Engineer: The target is a bacterial carboxyltransferase domain-containing protein: MLHVLPGPRDDWFTADALHTLLTEPYTVTPDSDRVGMRLDGPALERARSGELPSEGMVGGALQVPPTGRPILFLADHPVTGGYPVIAVVRREDLGAAAQARPGDALHFRLA
The starting design is an 87-residue minibinder: SLLVEEEIEEITKEAVAYMKKKGIKEEEVNPENIKEIFRILLKKGFESMEELVSFGKKLAAKKGMDSRMALIILIMFIKLQRRLRNQ
How does it sit?

Analyst: Structures and binding outcomes here are all computed, not measured. Residues are the binder's unless labelled target. On helix 4, L71, I75, M76 and K79 cover a helical patch of target A15, L18, H19 and L22, while R82 forms a salt bridge with target D10. On helix 1, Y18 hydrogen-bonds to target D16 and H19, and K22 pairs with that aspartate. Helix 3 lays M49 against target L5 and P6, and V53 against target L110.

Engineer: Does L41→R make a stronger or weaker binder?

Analyst: A far weaker one, by prediction. L41, on helix 2, has no lasting target contact, and the variant cannot be placed reliably. Contacts don't explain this. The start remains the incumbent, our best so far.

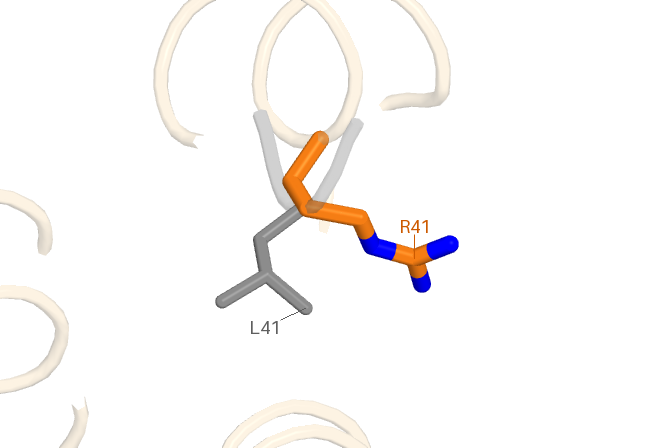
L41→R, with no target residue near enough to draw; close-ups show old side chains gray, new ones orange and target residues blue. Only one of the repeated predictions is pictured each time, with dashes for its possible hydrogen bonds; only those that persist from model to model count as bonds in the text.

Engineer: What is the expected effect of R82→T?

Analyst: It is expected to enhance binding, and is carried forward. Threonine gives up the salt bridge and only grazes target D10 and D11. However, K79 gains hydrogen bonds to the backbone of target D10 and F13, and M49 reaches target A111, which may outweigh the loss.

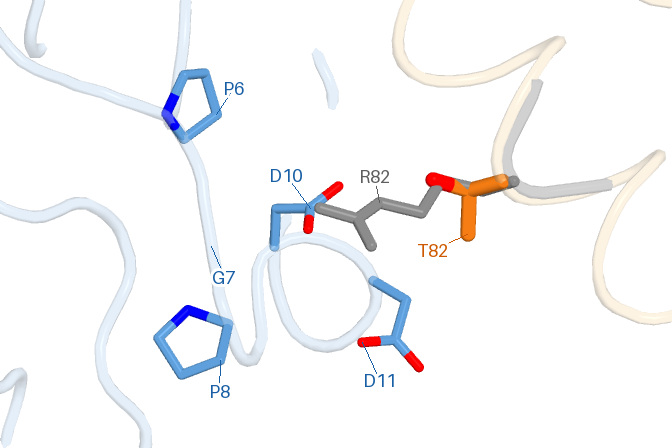
R82→T beside target P6, G7, P8, D10 and D11.

Engineer: After V53→W, I72→A and I78→Y together, is binding more or less avid?

Analyst: Far less avid in the prediction, with no dependable placement. V53 and I78 both rest on target L110, I78 also meets target P6, and I72 brushes target H19. Large aromatics may crowd this surface, but no replacement can be singled out.

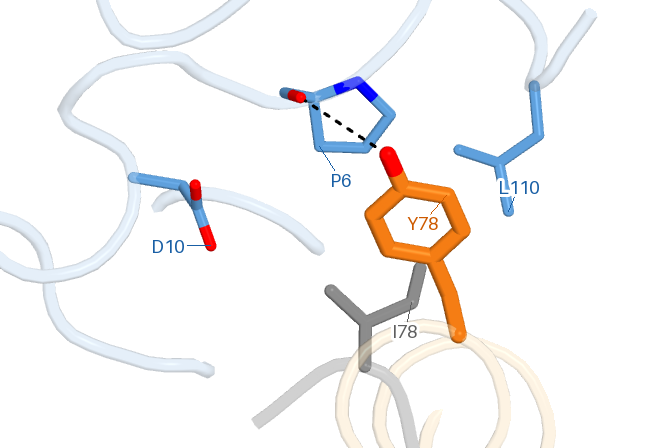
I78→Y beside target P6, D10 and L110.

Engineer: Predict the consequence of E50→D for engagement.

Analyst: Much weaker predicted engagement, and an uncertain binding position. E50, on helix 3, only skims target A111, so its contacts hardly explain why a shorter acid costs so much.

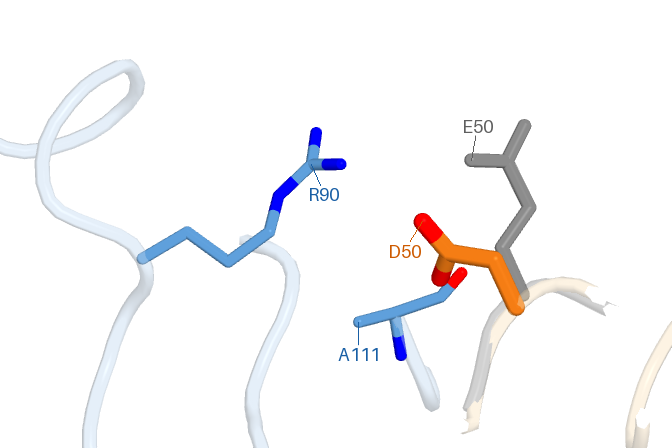
E50→D overlaid on the incumbent's pose, with target R90 and A111.

Engineer: Is the L71→H variant stronger or weaker?

Analyst: Predicted to be far weaker. Leucine lies against target H19, whereas the variant finds no convincing fit. A polar ring probably substitutes poorly for that nonpolar packing.

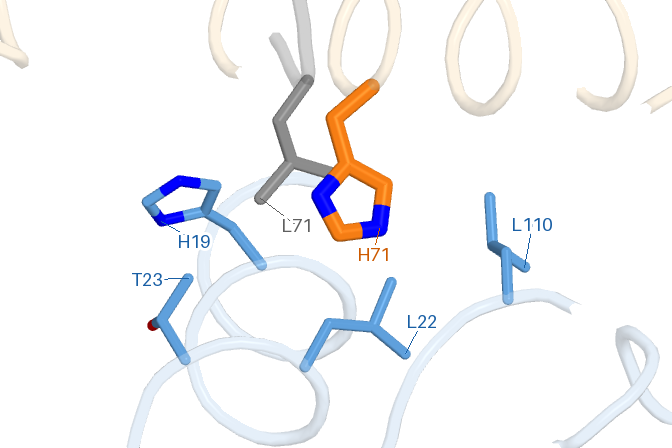
L71→H beside target H19, L22, T23 and L110.

Engineer: What should I expect from I78→M?

Analyst: Expect diminished binding. Both side chains reach from helix 4 to target P6 and L110, so the partners are unchanged. Perhaps branched isoleucine fits more snugly than flexible methionine.

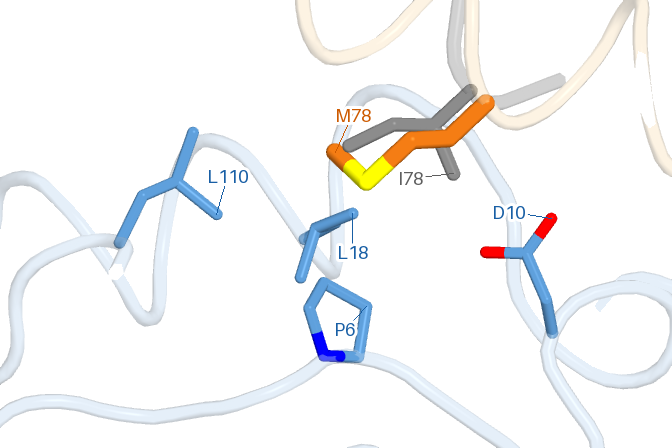
I78→M beside target P6, D10, L18 and L110.

Engineer: With K79→R, does it bind more or less avidly?

Analyst: Less avidly, as modelled. Arginine keeps the contact with target A15 and the bond to target F13's backbone, but loses the bond to target D10's. Lysine's compact tip may bridge the backbone oxygens better.

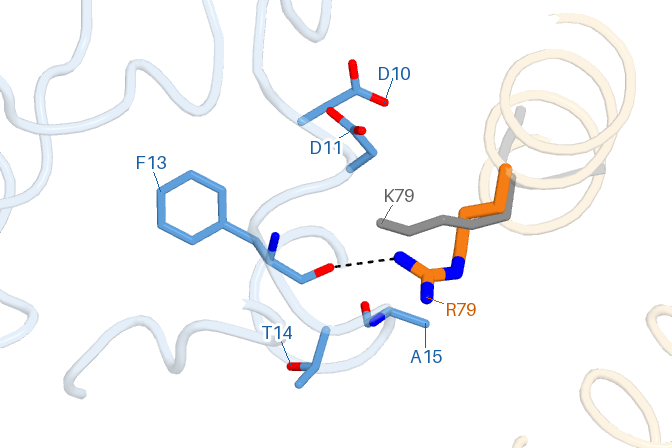
K79→R beside target D10, D11, F13, T14 and A15.

Engineer: What does Y18→N do to engagement?

Analyst: It is predicted to weaken it. Tyrosine both packs against and hydrogen-bonds to target D16 and H19, while the shorter asparagine scarcely reaches target A15 and D16. K21 gains a salt bridge to target D16, apparently too little compensation.

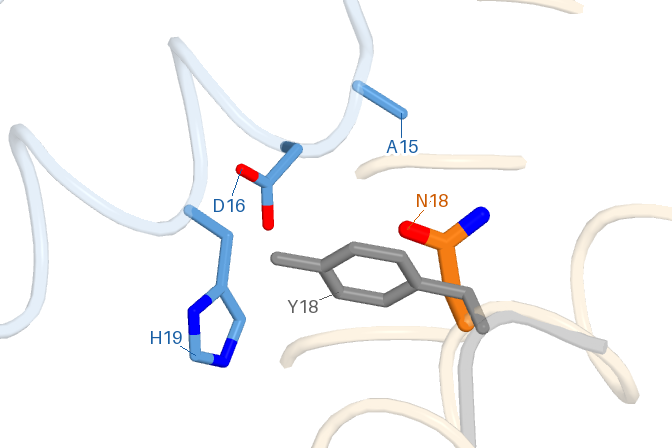
Y18→N beside target A15, D16 and H19.

Engineer: And Y18→L: stronger or weaker than the incumbent?

Analyst: Stronger, by prediction, so L18 joins T82 in the incumbent. Leucine also forfeits tyrosine's hydrogen bonds, but settles against target A15 and D16. K21 now packs and pairs with target D16, and I72 meets target H19. Comparison with asparagine suggests that nonpolar packing matters more here than hydrogen bonding.

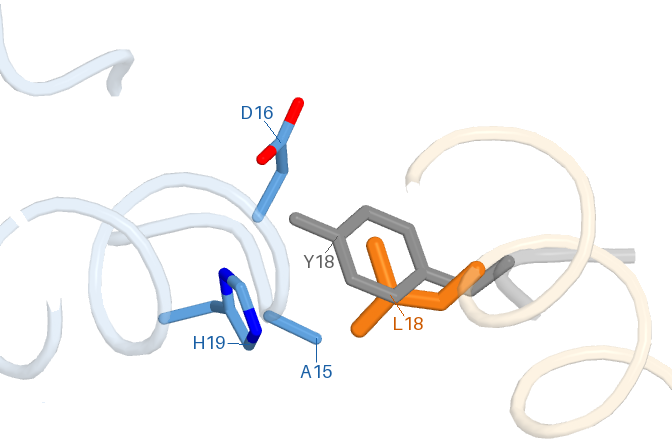
Y18→L beside target A15, D16 and H19.

Engineer: What is expected from combining L71→R, M76→Y and I78→L?

Analyst: Sharply diminished binding is expected. Position 71 shifts from target H19 and L22 to target L22 and T23, position 76 stays on target A15, and position 78 trades target L110 for target P6. K21's packing against target D16 goes, as does M49's against target A111. Charge beside a target leucine may hurt, but this step doesn't isolate it.

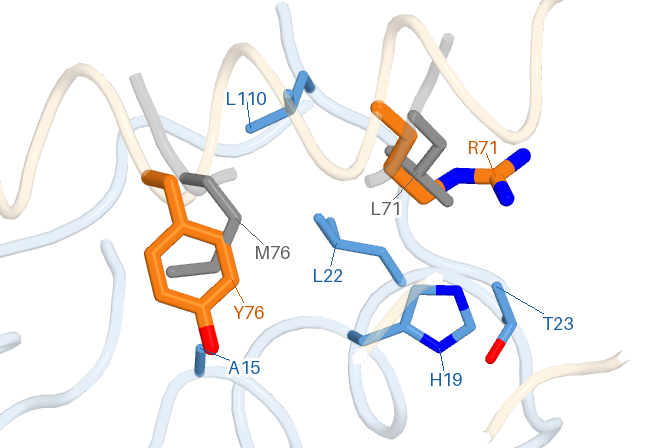
L71→R and M76→Y beside target A15, H19, L22, T23 and L110.

Engineer: After L18→F, K22→Y and L71→H, is binding more or less avid?

Analyst: Far less avid, as computed, with no trustworthy arrangement. The replacements remove K22's charge beside target D16 and alter leucines covering target A15, D16, H19 and L22. L71→H could suffice, given its earlier result, but the others may contribute.

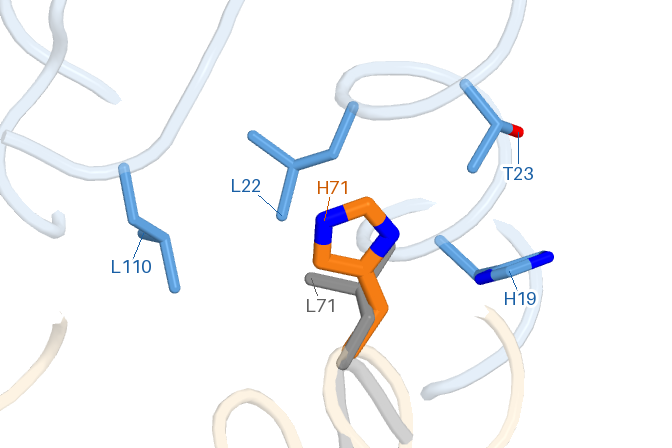
L71→H beside target H19, L22, T23 and L110.

Engineer: Predict engagement after K22→P.

Analyst: Much weaker engagement is predicted, and the placement is unresolved. Lysine pairs with target D16 and leans on target H19. Proline lacks both the charge and a backbone amide hydrogen, so it may also distort helix 1.

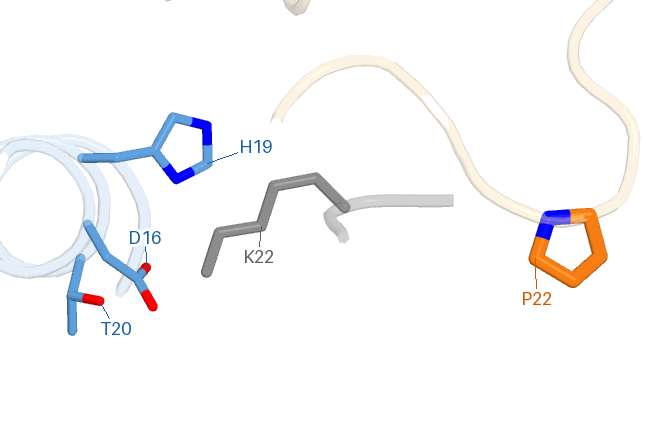
K22→P overlaid on the incumbent's pose, with target D16, H19 and T20.

Engineer: Do L18→R, I75→T and K79→E make it stronger or weaker?

Analyst: Far weaker in the prediction, without a reliable complex. In the incumbent, L18 covers target A15 and D16, I75 nestles among target A15, L18, H19 and L22, and K79 bonds to target backbone. Added polarity could spoil the packing, and glutamate cannot donate those bonds, though each replacement's share is unknown.

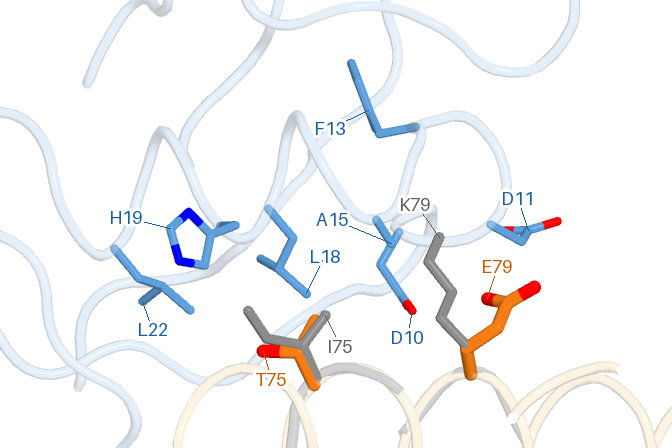
I75→T and K79→E overlaid on the incumbent's pose, with target D10, D11, F13, A15, L18, H19 and L22.

Engineer: What is the expected effect of L71→H alone on this incumbent?

Analyst: It is expected to diminish binding greatly. Histidine keeps the contact with target L22 but loses target H19. That again suggests this spot favors a nonpolar side chain.

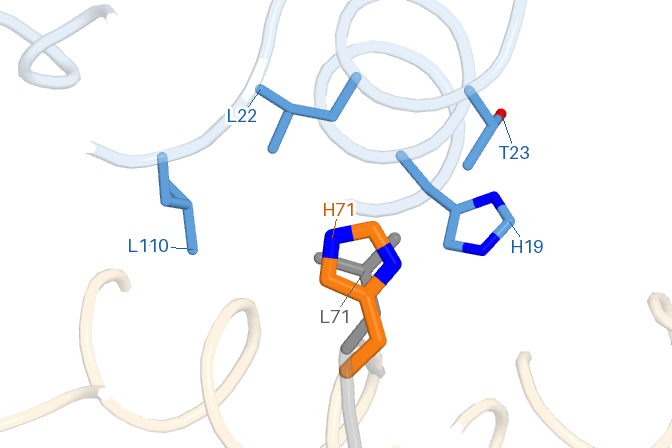
L71→H beside target H19, L22, T23 and L110.

Engineer: Does K22→N bind more or less avidly?

Analyst: Less avidly, the prediction says. Asparagine still touches target H19 but loses the salt bridge to target D16. K79 gains one with target D10, which seemingly doesn't make up for it.

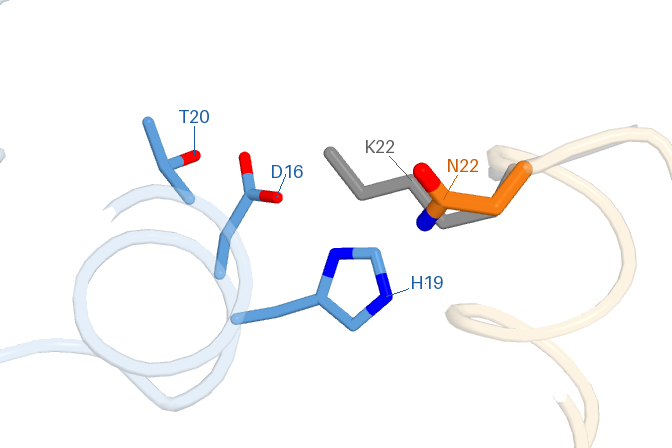
K22→N beside target D16, H19 and T20.

Engineer: How does engagement respond to E50→W?

Analyst: Little change is predicted, so the incumbent stays. Here E50 pairs with target R90 and rests on target A111, while tryptophan merely brushes that alanine. The salt bridge looks dispensable, leaving aspartate's earlier result unexplained.

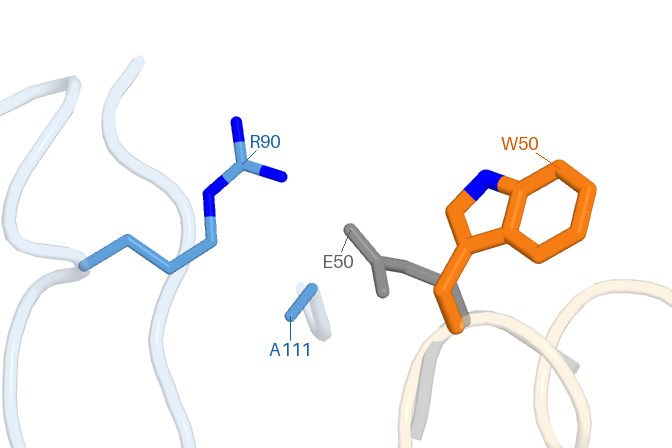
E50→W beside target R90 and A111.

Engineer: With E10→K, L41→R and T82→R, is it stronger or weaker?

Analyst: Stronger, as predicted, and all three are kept. Positions 10 and 41, on helices 1 and 2, make no persistent target contact before or after. Where threonine only grazed, R82 pairs with target D10, lies against target D11 and hydrogen-bonds to target P8's backbone, though near the like-charged target R9.

Elsewhere, E50 meets target L5 and K57 bonds to target A111's backbone. M49 leaves target A111, E50 leaves target R90, and I75 leaves target L22. Earlier, R41 alone fared far worse and threonine beat arginine at 82, so context seems to matter, and no single replacement earns the credit.

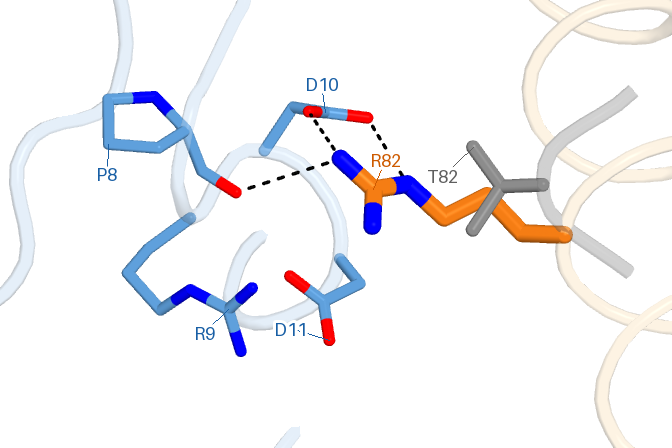
T82→R beside target P8, R9, D10 and D11.

Engineer: Which design is best overall?

Analyst: That one, with a confidently modelled interface and far better predicted binding than the start. Its net replacements are E10→K, Y18→L and L41→R: SLLVEEEIEKITKEAVALMKKKGIKEEEVNPENIKEIFRIRLKKGFESMEELVSFGKKLAAKKGMDSRMALIILIMFIKLQRRLRNQ

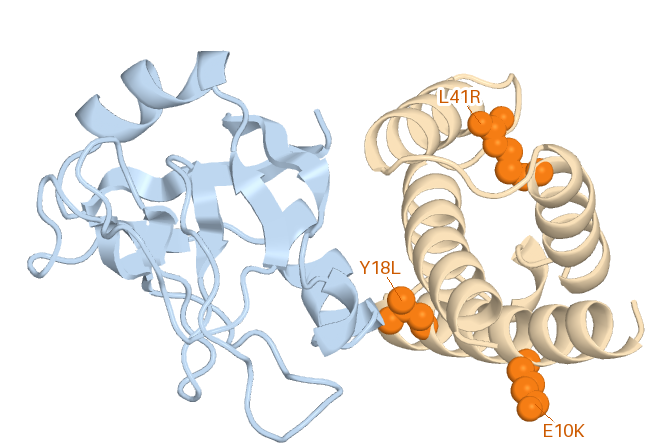
The final complex, target pale blue and binder pale orange, with side chains differing from the start as orange spheres.

Engineer: What does this target want from a binder?

Analyst: The predictions favor nonpolar packing on its helical patch: leucine at 18 against target A15 and D16, and leucine at 71 against target H19 and L22, with I72, I75 and M76 alongside. M49 and V53 cover target L5, P6 and L110, and isoleucine is preferred to methionine at 78.

Around that, they favor positive side chains: K21 and K22 beside target D16, and K79 at the backbone of target D10 and F13. At 82, the choice between arginine and threonine appears to depend on the rest of the design.

They disfavor histidine at 71, asparagine at 18, proline or asparagine at 22, arginine at 79 and aspartate at 50. Aromatics at 53 and 78 and added polarity at 75 are suspect too, though seen only in combinations.